# Reading a nanobody interface on a cupin domain

The surface covered in this design run combines strands with neighboring loops, on a cupin domain-containing protein from a Deltaproteobacteria bacterium. The binder is a nanobody (VHH) that meets it with its three variable loops, CDR1, CDR2 and CDR3. All structures and binding effects described here are predicted, and none is measured.

Target sequence: MVKYLVEQEVKGDVFPEPFARTIKHLASPQTLGTQKIWLGIDEIQPHNSSNGHAHGGQEEVFFFLSGQGQVKLNEEEIEVGPGYCVFCPMGSFHQVINPGETILRFVAVVSPPFTPEGFGSSHGKTRKG

Starting nanobody: DVQLVESGGGLVQAGGSLGLSCAASGTISDENVMGWYRQAPGKQREMVATSDSDGKTYYADSAKGRFTISRDNAKNTVYLQMNSLKPEDTAVYYCNYVEIVNSYFKIDYWGQGTQVTVSS

The two are predicted to dock like this:
Amino acid sequence: MVKYLVEQEVKGDVFPEPFARTIKHLASPQTLGTQKIWLGIDEIQPHNSSNGHAHGGQEEVFFFLSGQGQVKLNEEEIEVGPGYCVFCPMGSFHQVINPGETILRFVAVVSPPFTPEGFGSSHGKTRKG
Amino acid sequence: DVQLVESGGGLVQAGGSLGLSCAASGTISDENVMGWYRQAPGKQREMVATSDSDGKTYYADSAKGRFTISRDNAKNTVYLQMNSLKPEDTAVYYCNYVEIVNSYFKIDYWGQGTQVTVSS
Repeated sequence: MVKYLVEQEVKGDVFPEPFARTIKHLASPQTLGTQKIWLGIDEIQPHNSSNGHAHGGQEEVFFFLSGQGQVKLNEEEIEVGPGYCVFCPMGSFHQVINPGETILRFVAVVSPPFTPEGFGSSHGKTRKG
Repeated sequence: DVQLVESGGGLVQAGGSLGLSCAASGTISDENVMGWYRQAPGKQREMVATSDSDGKTYYADSAKGRFTISRDNAKNTVYLQMNSLKPEDTAVYYCNYVEIVNSYFKIDYWGQGTQVTVSS
């Protein structure tokens, strides 16, 4: 049975300022049943950011789809836009910042997936093919 | 779990002032956002003001210049001072506490709501 989601049908979780963004959980243990991968869409509102964070045991990759922004990775910072692919090694501090006036939209991939206790009961929709 | 206790609502004449407070207790994370939302009859709940754990504040356009959010991290309490109140500010006001986990996960906690009624 093919497991899939249609991204535009996923409502997403809406975060408050200063971290105003919509996070769509697409592939995860709780959605498509992946074991090793979390994949989602992050849409950061103008003048907002992700919270700064370090993953002790996960690698993370960002792939930017639209908008312009900045990625802080430890003590470094780069400008990003469509087509940029950024690797965040395990243990790195990272933050994605949207200083602009349009939505910054990107795919985030985390491995292994993080699953907080109690999370996932209402995230994403699964279609059986 | 986090528990929220709101106080300060009531009836006030247009042009008047009210202060709201909301104390959070339980397992308090270092990385959270507290704020105030409101819902008028027949309308969707909307953000009024938020404050992150560093004390940075954000306001809806309807609140700017009239409302002030402040935060006491030692007491895990957020306050909303509402001045120059208008009948349009009549709503149930909800305290919100958001814990952000690993960048992509959030857990919301909501208070019971407190009625604010502004008479003309």

Residues are numbered sequentially along each chain, without an antibody numbering scheme. Every substitution is in the binder, and each variant is compared with the template, the best design up to that point.

## CDR3 and CDR2 against the target's Asp13 to Pro18

Problem: What does K106L do in CDR3 of the starting design?

Solution: It ranks worse. Binder Lys106 lies along target Asp13, Val14 and Phe15 and hydrogen-bonds to the Val14 backbone. Leucine, shorter and without an amino group, reaches only Phe15, which probably explains the decline. Hydrogen bonds from binder Glu31 and Thr50 also disappear.

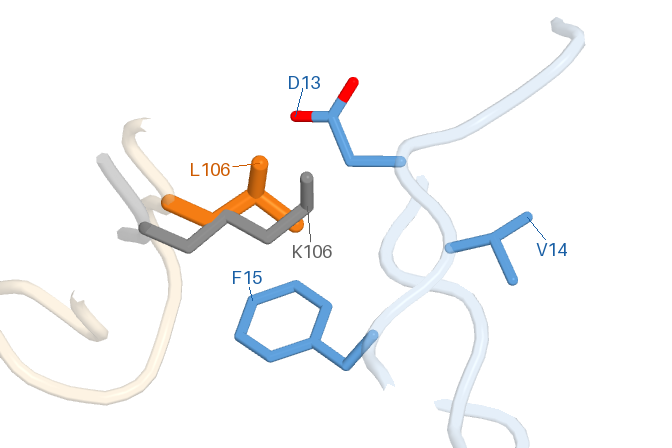
K106L beside target Asp13, Val14 and Phe15, with the old side chain gray, the new one orange and target residues blue. In every panel, a dashed line is a polar contact in that particular model; some don't hold up in repeat predictions, and the text doesn't count them.

Problem: How does Y58W+K106L fare?

Solution: The pair also ranks worse. In CDR2, tryptophan covers target Glu17 and Pro18 just as tyrosine does, so the larger ring finds no new partner. Binder Leu106 again keeps only target Phe15, and binder Val101 leaves target Phe114 and Pro116.

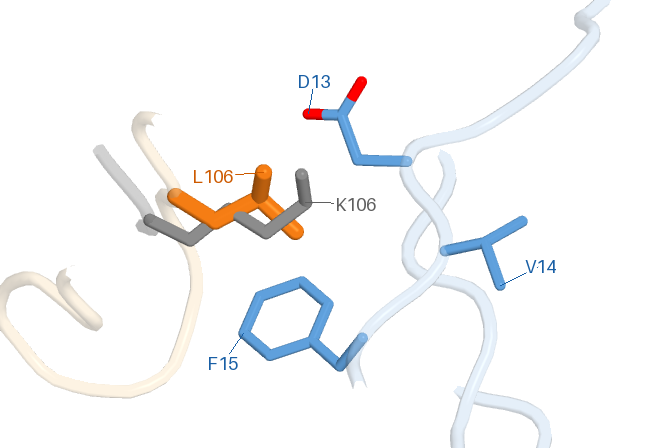
K106L with target Asp13, Val14 and Phe15.

Problem: Binder Val98, in CDR3, rests on target Pro16. What follows from V98I?

Solution: The variant ranks worse. Isoleucine still touches Pro16, but the pose shifts: binder Val101 loses target Phe114 and Pro116, and binder Asn102 loses its hydrogen bond to target His53. The extra methyl group may disturb the loop's seating.

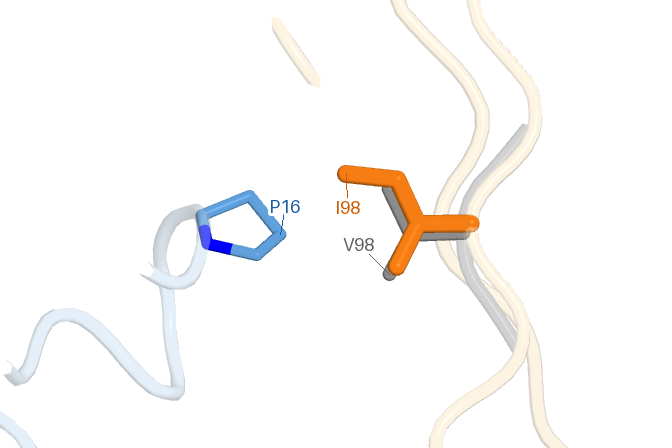
V98I next to target Pro16.

## The CDR3 aromatics and CDR2

Problem: What happens with Y104H, which exchanges one ring for another?

Solution: Histidine ranks worse. Binder Tyr104 nestles among the target's strands against Ile23, Trp38, Ala108 and Val110, and hydrogen-bonds to Glu60 and, through its backbone, His25. In a shifted pose, histidine keeps those bonds and Trp38 and gains Phe114, but loses Ile23, Ala108 and Val110. The smaller, more polar ring seems to underfill a hydrophobic pocket.

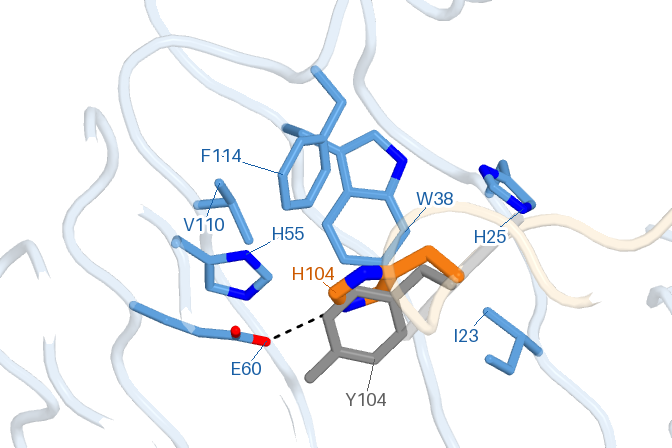
Y104H among target Ile23, His25, Trp38, Glu60, Val110 and Phe114.

Problem: Where does Y58S+F105Y stand against the template?

Solution: It ranks better and becomes the template. Binder Ser58 gives up the tyrosine's contact with target Pro18 but hydrogen-bonds to Glu17, while binder Lys56 now touches Pro18. Binder Tyr105 keeps phenylalanine's partners, target His25, Phe114, Pro116 and Phe119. Neither substitution is tested alone, so the credit cannot be divided.

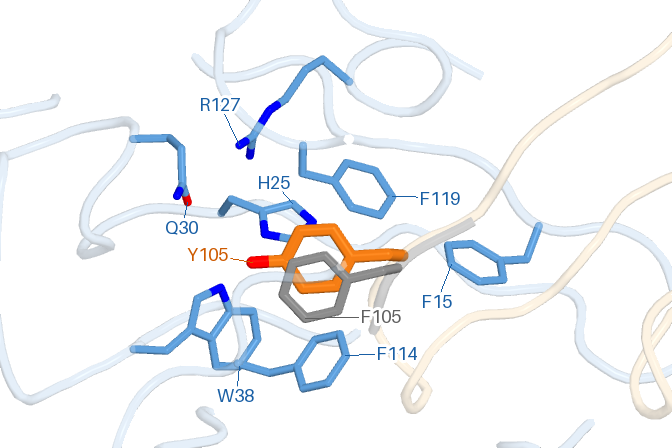
F105Y with target residues including His25, Phe114 and Phe119.

## CDR3 from position 100 to 108

Problem: How does K106L behave on the template carrying Ser58 and Tyr105?

Solution: Once more it ranks worse. Leucine retains target Phe15 but loses Asp13, Val14 and the backbone hydrogen bond. No other contacts change, which strengthens the inference that lysine's reach and polar tip matter.

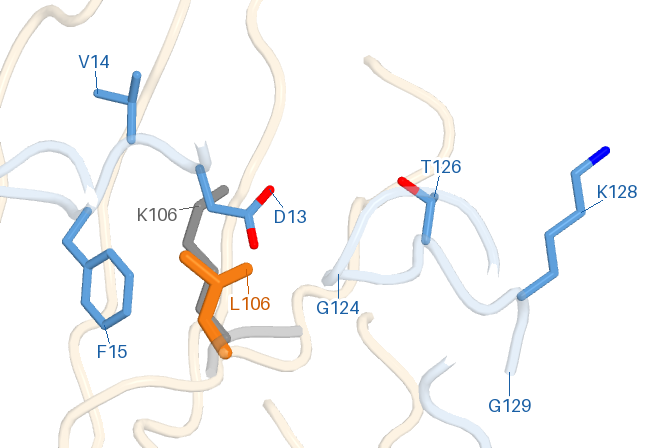
K106L near target Asp13, Val14, Phe15 and Lys128.

Problem: What is the effect of K106L+D108S?

Solution: This combination ranks worse. Neither aspartate nor serine at binder position 108 makes lasting contact with the target, and Leu106 gives up the same partners as before. Binder Val101 picks up target Phe119, apparently too little to compensate.

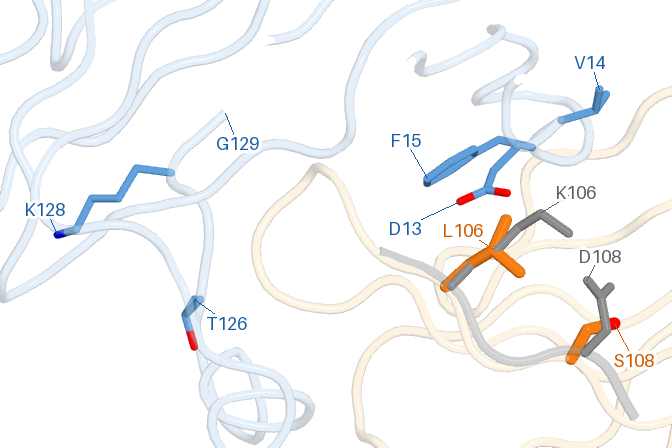
K106L+D108S with target Asp13, Val14, Phe15, Thr126 and Lys128.

Problem: And S103T+D108S?

Solution: It ranks far worse, and no reliable binding pose emerges. In the template, binder Ser103 hydrogen-bonds to target Asn51 and, through its backbone, to Arg21, while binder Asp108 has no regular partner. With no trustworthy new contacts to inspect, neither substitution can be singled out.

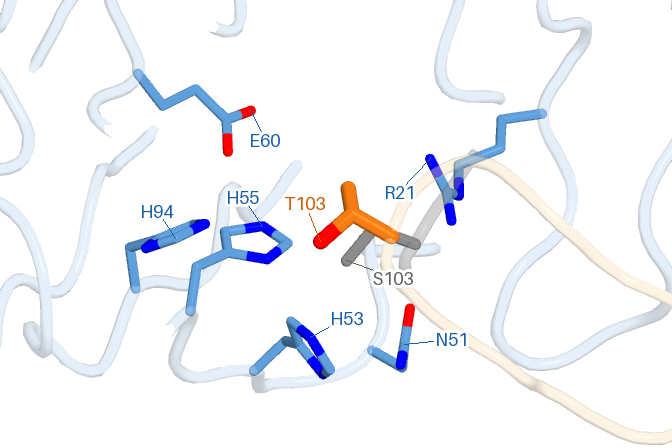
S103T overlaid on the template's pose, near target Arg21, Asn51, His53 and His55.

Problem: How do the neighboring substitutions Y105I+K106L perform?

Solution: Together they rank far worse, and the pose moves. Binder Ile105 keeps target Phe114 and Phe119 and gains Gly118, but loses His25 and Pro116, while Leu106 holds only Phe15. Since K106L alone costs less, the flat ring at 105 probably provides packing that a branched chain cannot.

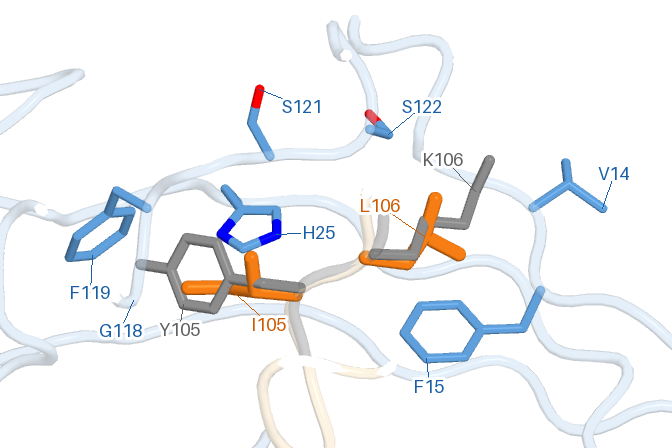
Y105I+K106L with target Val14, Phe15, His25, Gly118 and Phe119.

Problem: What comes of I100L+K106L?

Solution: The variant ranks about the same, so the template stays. Binder Leu100 keeps isoleucine's contacts with target Phe15 and Phe19 and adds Asn51, while Leu106 again touches just Phe15. K106L alone ranks worse on this template, so I100L appears to offset it.

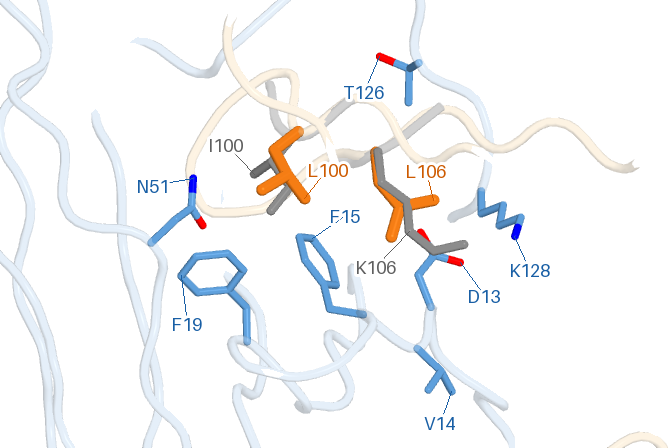
I100L+K106L beside target Asp13, Val14, Phe15, Phe19 and Asn51.

Problem: What does I107T+D108Y do at the end of CDR3?

Solution: It ranks far worse, with no dependable pose. In the template, binder Ile107 only grazes target Phe119, and Asp108 makes no consistent contact, so lost contacts do not explain the result. These residues may help support the loop's shape.

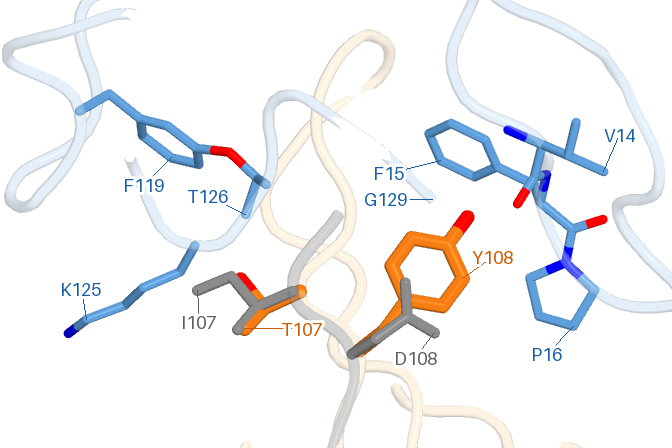
I107T+D108Y overlaid on the template's pose, near target Phe15, Pro16, Phe119 and Lys125.

Problem: V98I+Y104R places a positive charge near target Glu60. How does it rank?

Solution: It ranks far worse. Binder Arg104 forms a salt bridge with Glu60 and touches target Ile23, His25, Trp38 and Phe114, but loses tyrosine's contacts with Ala108 and Val110. Ile98 stays on target Pro16. Burying a charge in a largely hydrophobic pocket is plausibly costly, although V98I, unfavorable earlier, may contribute.

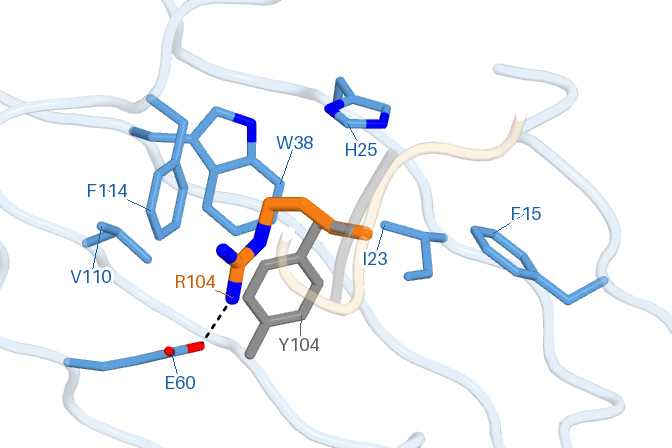
Y104R among target Ile23, His25, Trp38, Glu60, Val110 and Phe114.

## Around the target's Phe19 and Asn51

Problem: What results from D52T+S103T, which spans CDR2 and CDR3?

Solution: The pair ranks better and is carried forward. Binder Thr52 keeps aspartate's contact with target Pro18 and adds Phe19, nonpolar neighbors that should suit an uncharged, methyl-bearing side chain. Binder Thr103 retains the backbone bond to target Arg21 but loses serine's bond to Asn51, which binder Ile100 now touches. Neither substitution is isolated, but threonine at 103 is evidently tolerated here, despite the S103T+D108S result.

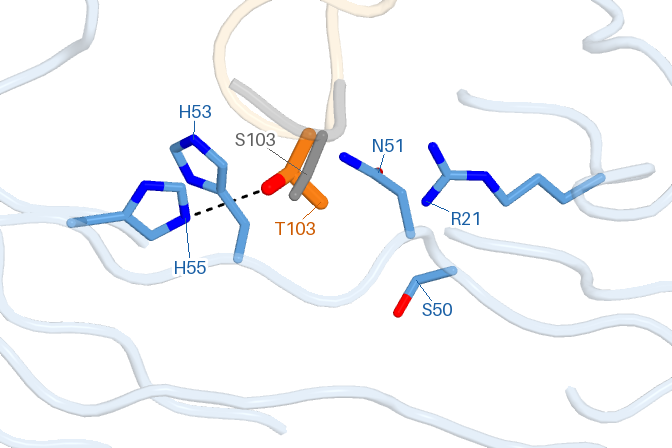
S103T with target Arg21, Ser50, Asn51, His53 and His55.

Problem: What does I100L do alone, on the template with Thr52 and Thr103?

Solution: Leucine ranks better and joins the template. Both isomers touch target Phe15, Phe19 and Asn51, so the benefit may come from shape, as leucine branches farther from the backbone. Elsewhere, binder Glu31 gains a hydrogen bond to target His53, and binder Tyr105 gains contact with target Phe114 and Thr115.

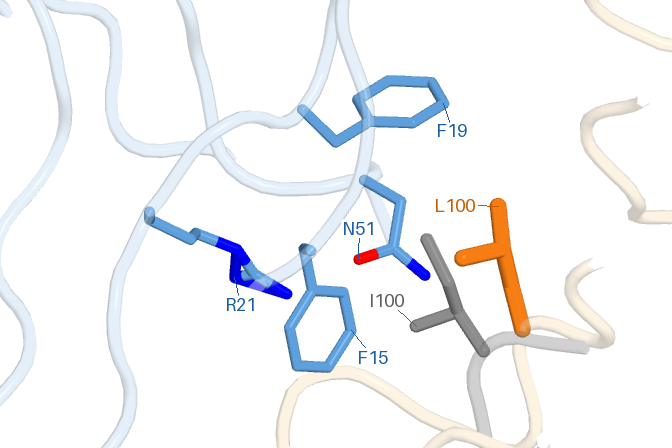
I100L between target Phe15, Phe19, Arg21 and Asn51.

## CDR1 and the edges of the interface

Problem: How does V33D+V101R, with a new charge in both CDR1 and CDR3, compare?

Solution: It ranks far worse and cannot be placed on the target with confidence. In the template, binder Val33 sits on target Pro16 and Phe19, and binder Val101 touches target Glu117. Aspartate seems a poor match for that proline and aromatic ring, but the arginine's share is unknown.

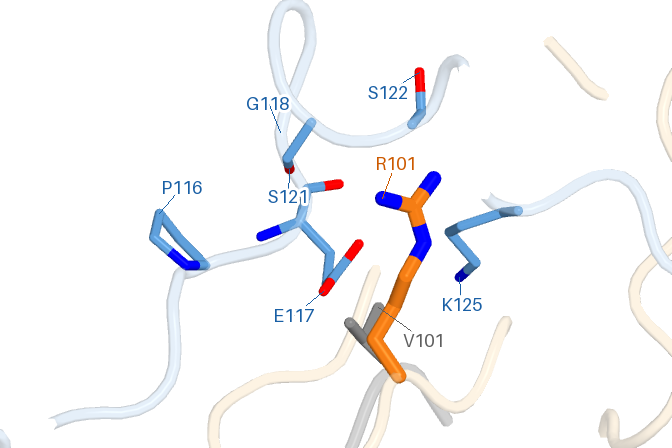
V101R overlaid on the template's pose, near target Pro116, Glu117 and Lys125.

Problem: What about V33H+S58N?

Solution: This variant too ranks far worse, without a credible pose. Histidine is bulkier and more polar than the valine facing target Pro16 and Phe19, and asparagine enlarges the serine beside target Glu17. Both variants that replace Val33 lose a dependable pose, suggesting a need for a small hydrophobic residue, though each carries another substitution.

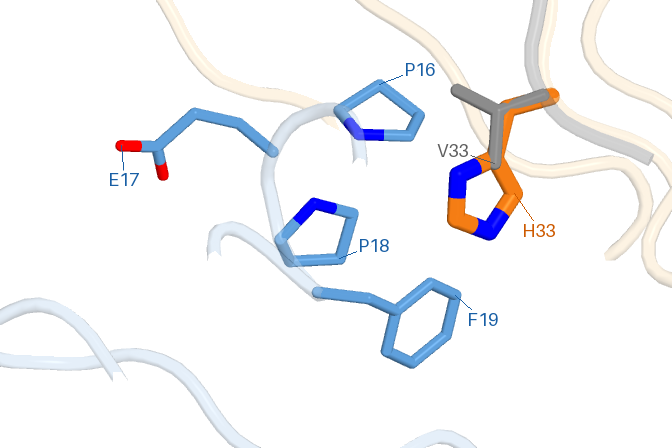
V33H overlaid on the template's pose, beside target Pro16, Glu17, Pro18 and Phe19.

Problem: What is the effect of N102G+I107L in CDR3?

Solution: The ranking is essentially unchanged, and the template is kept. Binder Asn102 touches target Phe114 and hydrogen-bonds to the Thr115 backbone. Glycine loses these contacts and, in a shifted pose, bonds through its own backbone to target Asn51. Binder Leu107 reaches target Phe119 and Lys125, where isoleucine has no stable contact. Gains and losses may cancel.

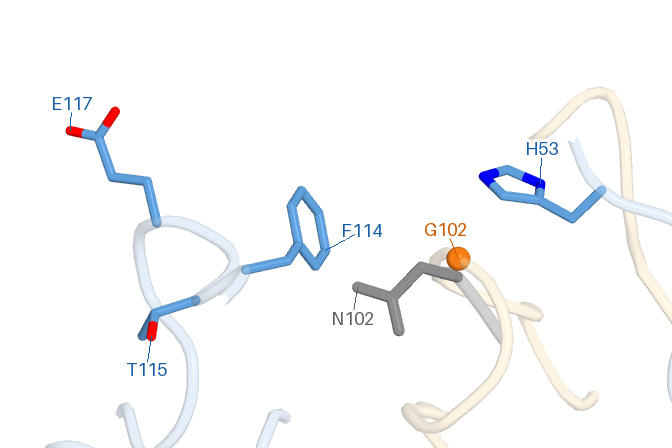
N102G with target His53, Phe114, Thr115 and Glu117.

## The assembled interface

The best design carries D52T+Y58S+I100L+S103T+F105Y. It ranks far better than the starting nanobody, and its interface is predicted with confidence.

Final sequence: DVQLVESGGGLVQAGGSLGLSCAASGTISDENVMGWYRQAPGKQREMVATSTSDGKTSYADSAKGRFTISRDNAKNTVYLQMNSLKPEDTAVYYCNYVELVNTYYKIDYWGQGTQVTVSS

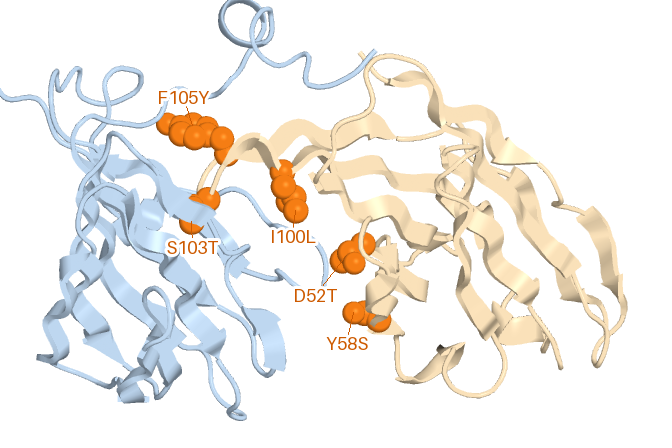
The whole final complex, with the target pale blue, the binder pale orange and side chains that differ from the start as orange spheres.

## What this target wants from a binder

The predictions favor an interface carried by CDR3. Binder position 104 suits tyrosine, whose ring fills the pocket of target Ile23, Trp38, Ala108 and Val110 while its hydroxyl can bond to Glu60. Position 105 appears to need an aromatic ring against target His25, Phe114 and Pro116. Position 106 favors lysine, which spans target Asp13 to Phe15 and bonds to the Val14 backbone.

Along the target's Phe15 to Phe19 loop, the predictions favor closely fitted nonpolar side chains: leucine at binder position 100 and valine at 98 and probably 33. Small hydroxyl-bearing residues at binder positions 52, 58 and 103 belong to the best design, although their support comes only from paired substitutions.

The substitutions to avoid on predicted grounds are leucine at 106, histidine at 104 and isoleucine at 98. Paired variants also argue against arginine at 104, isoleucine at 105 and polar or charged residues at 33. Binder Asp108 deserves caution despite its lack of steady target contact, since every variant that replaces it ranks worse or far worse, always alongside another substitution.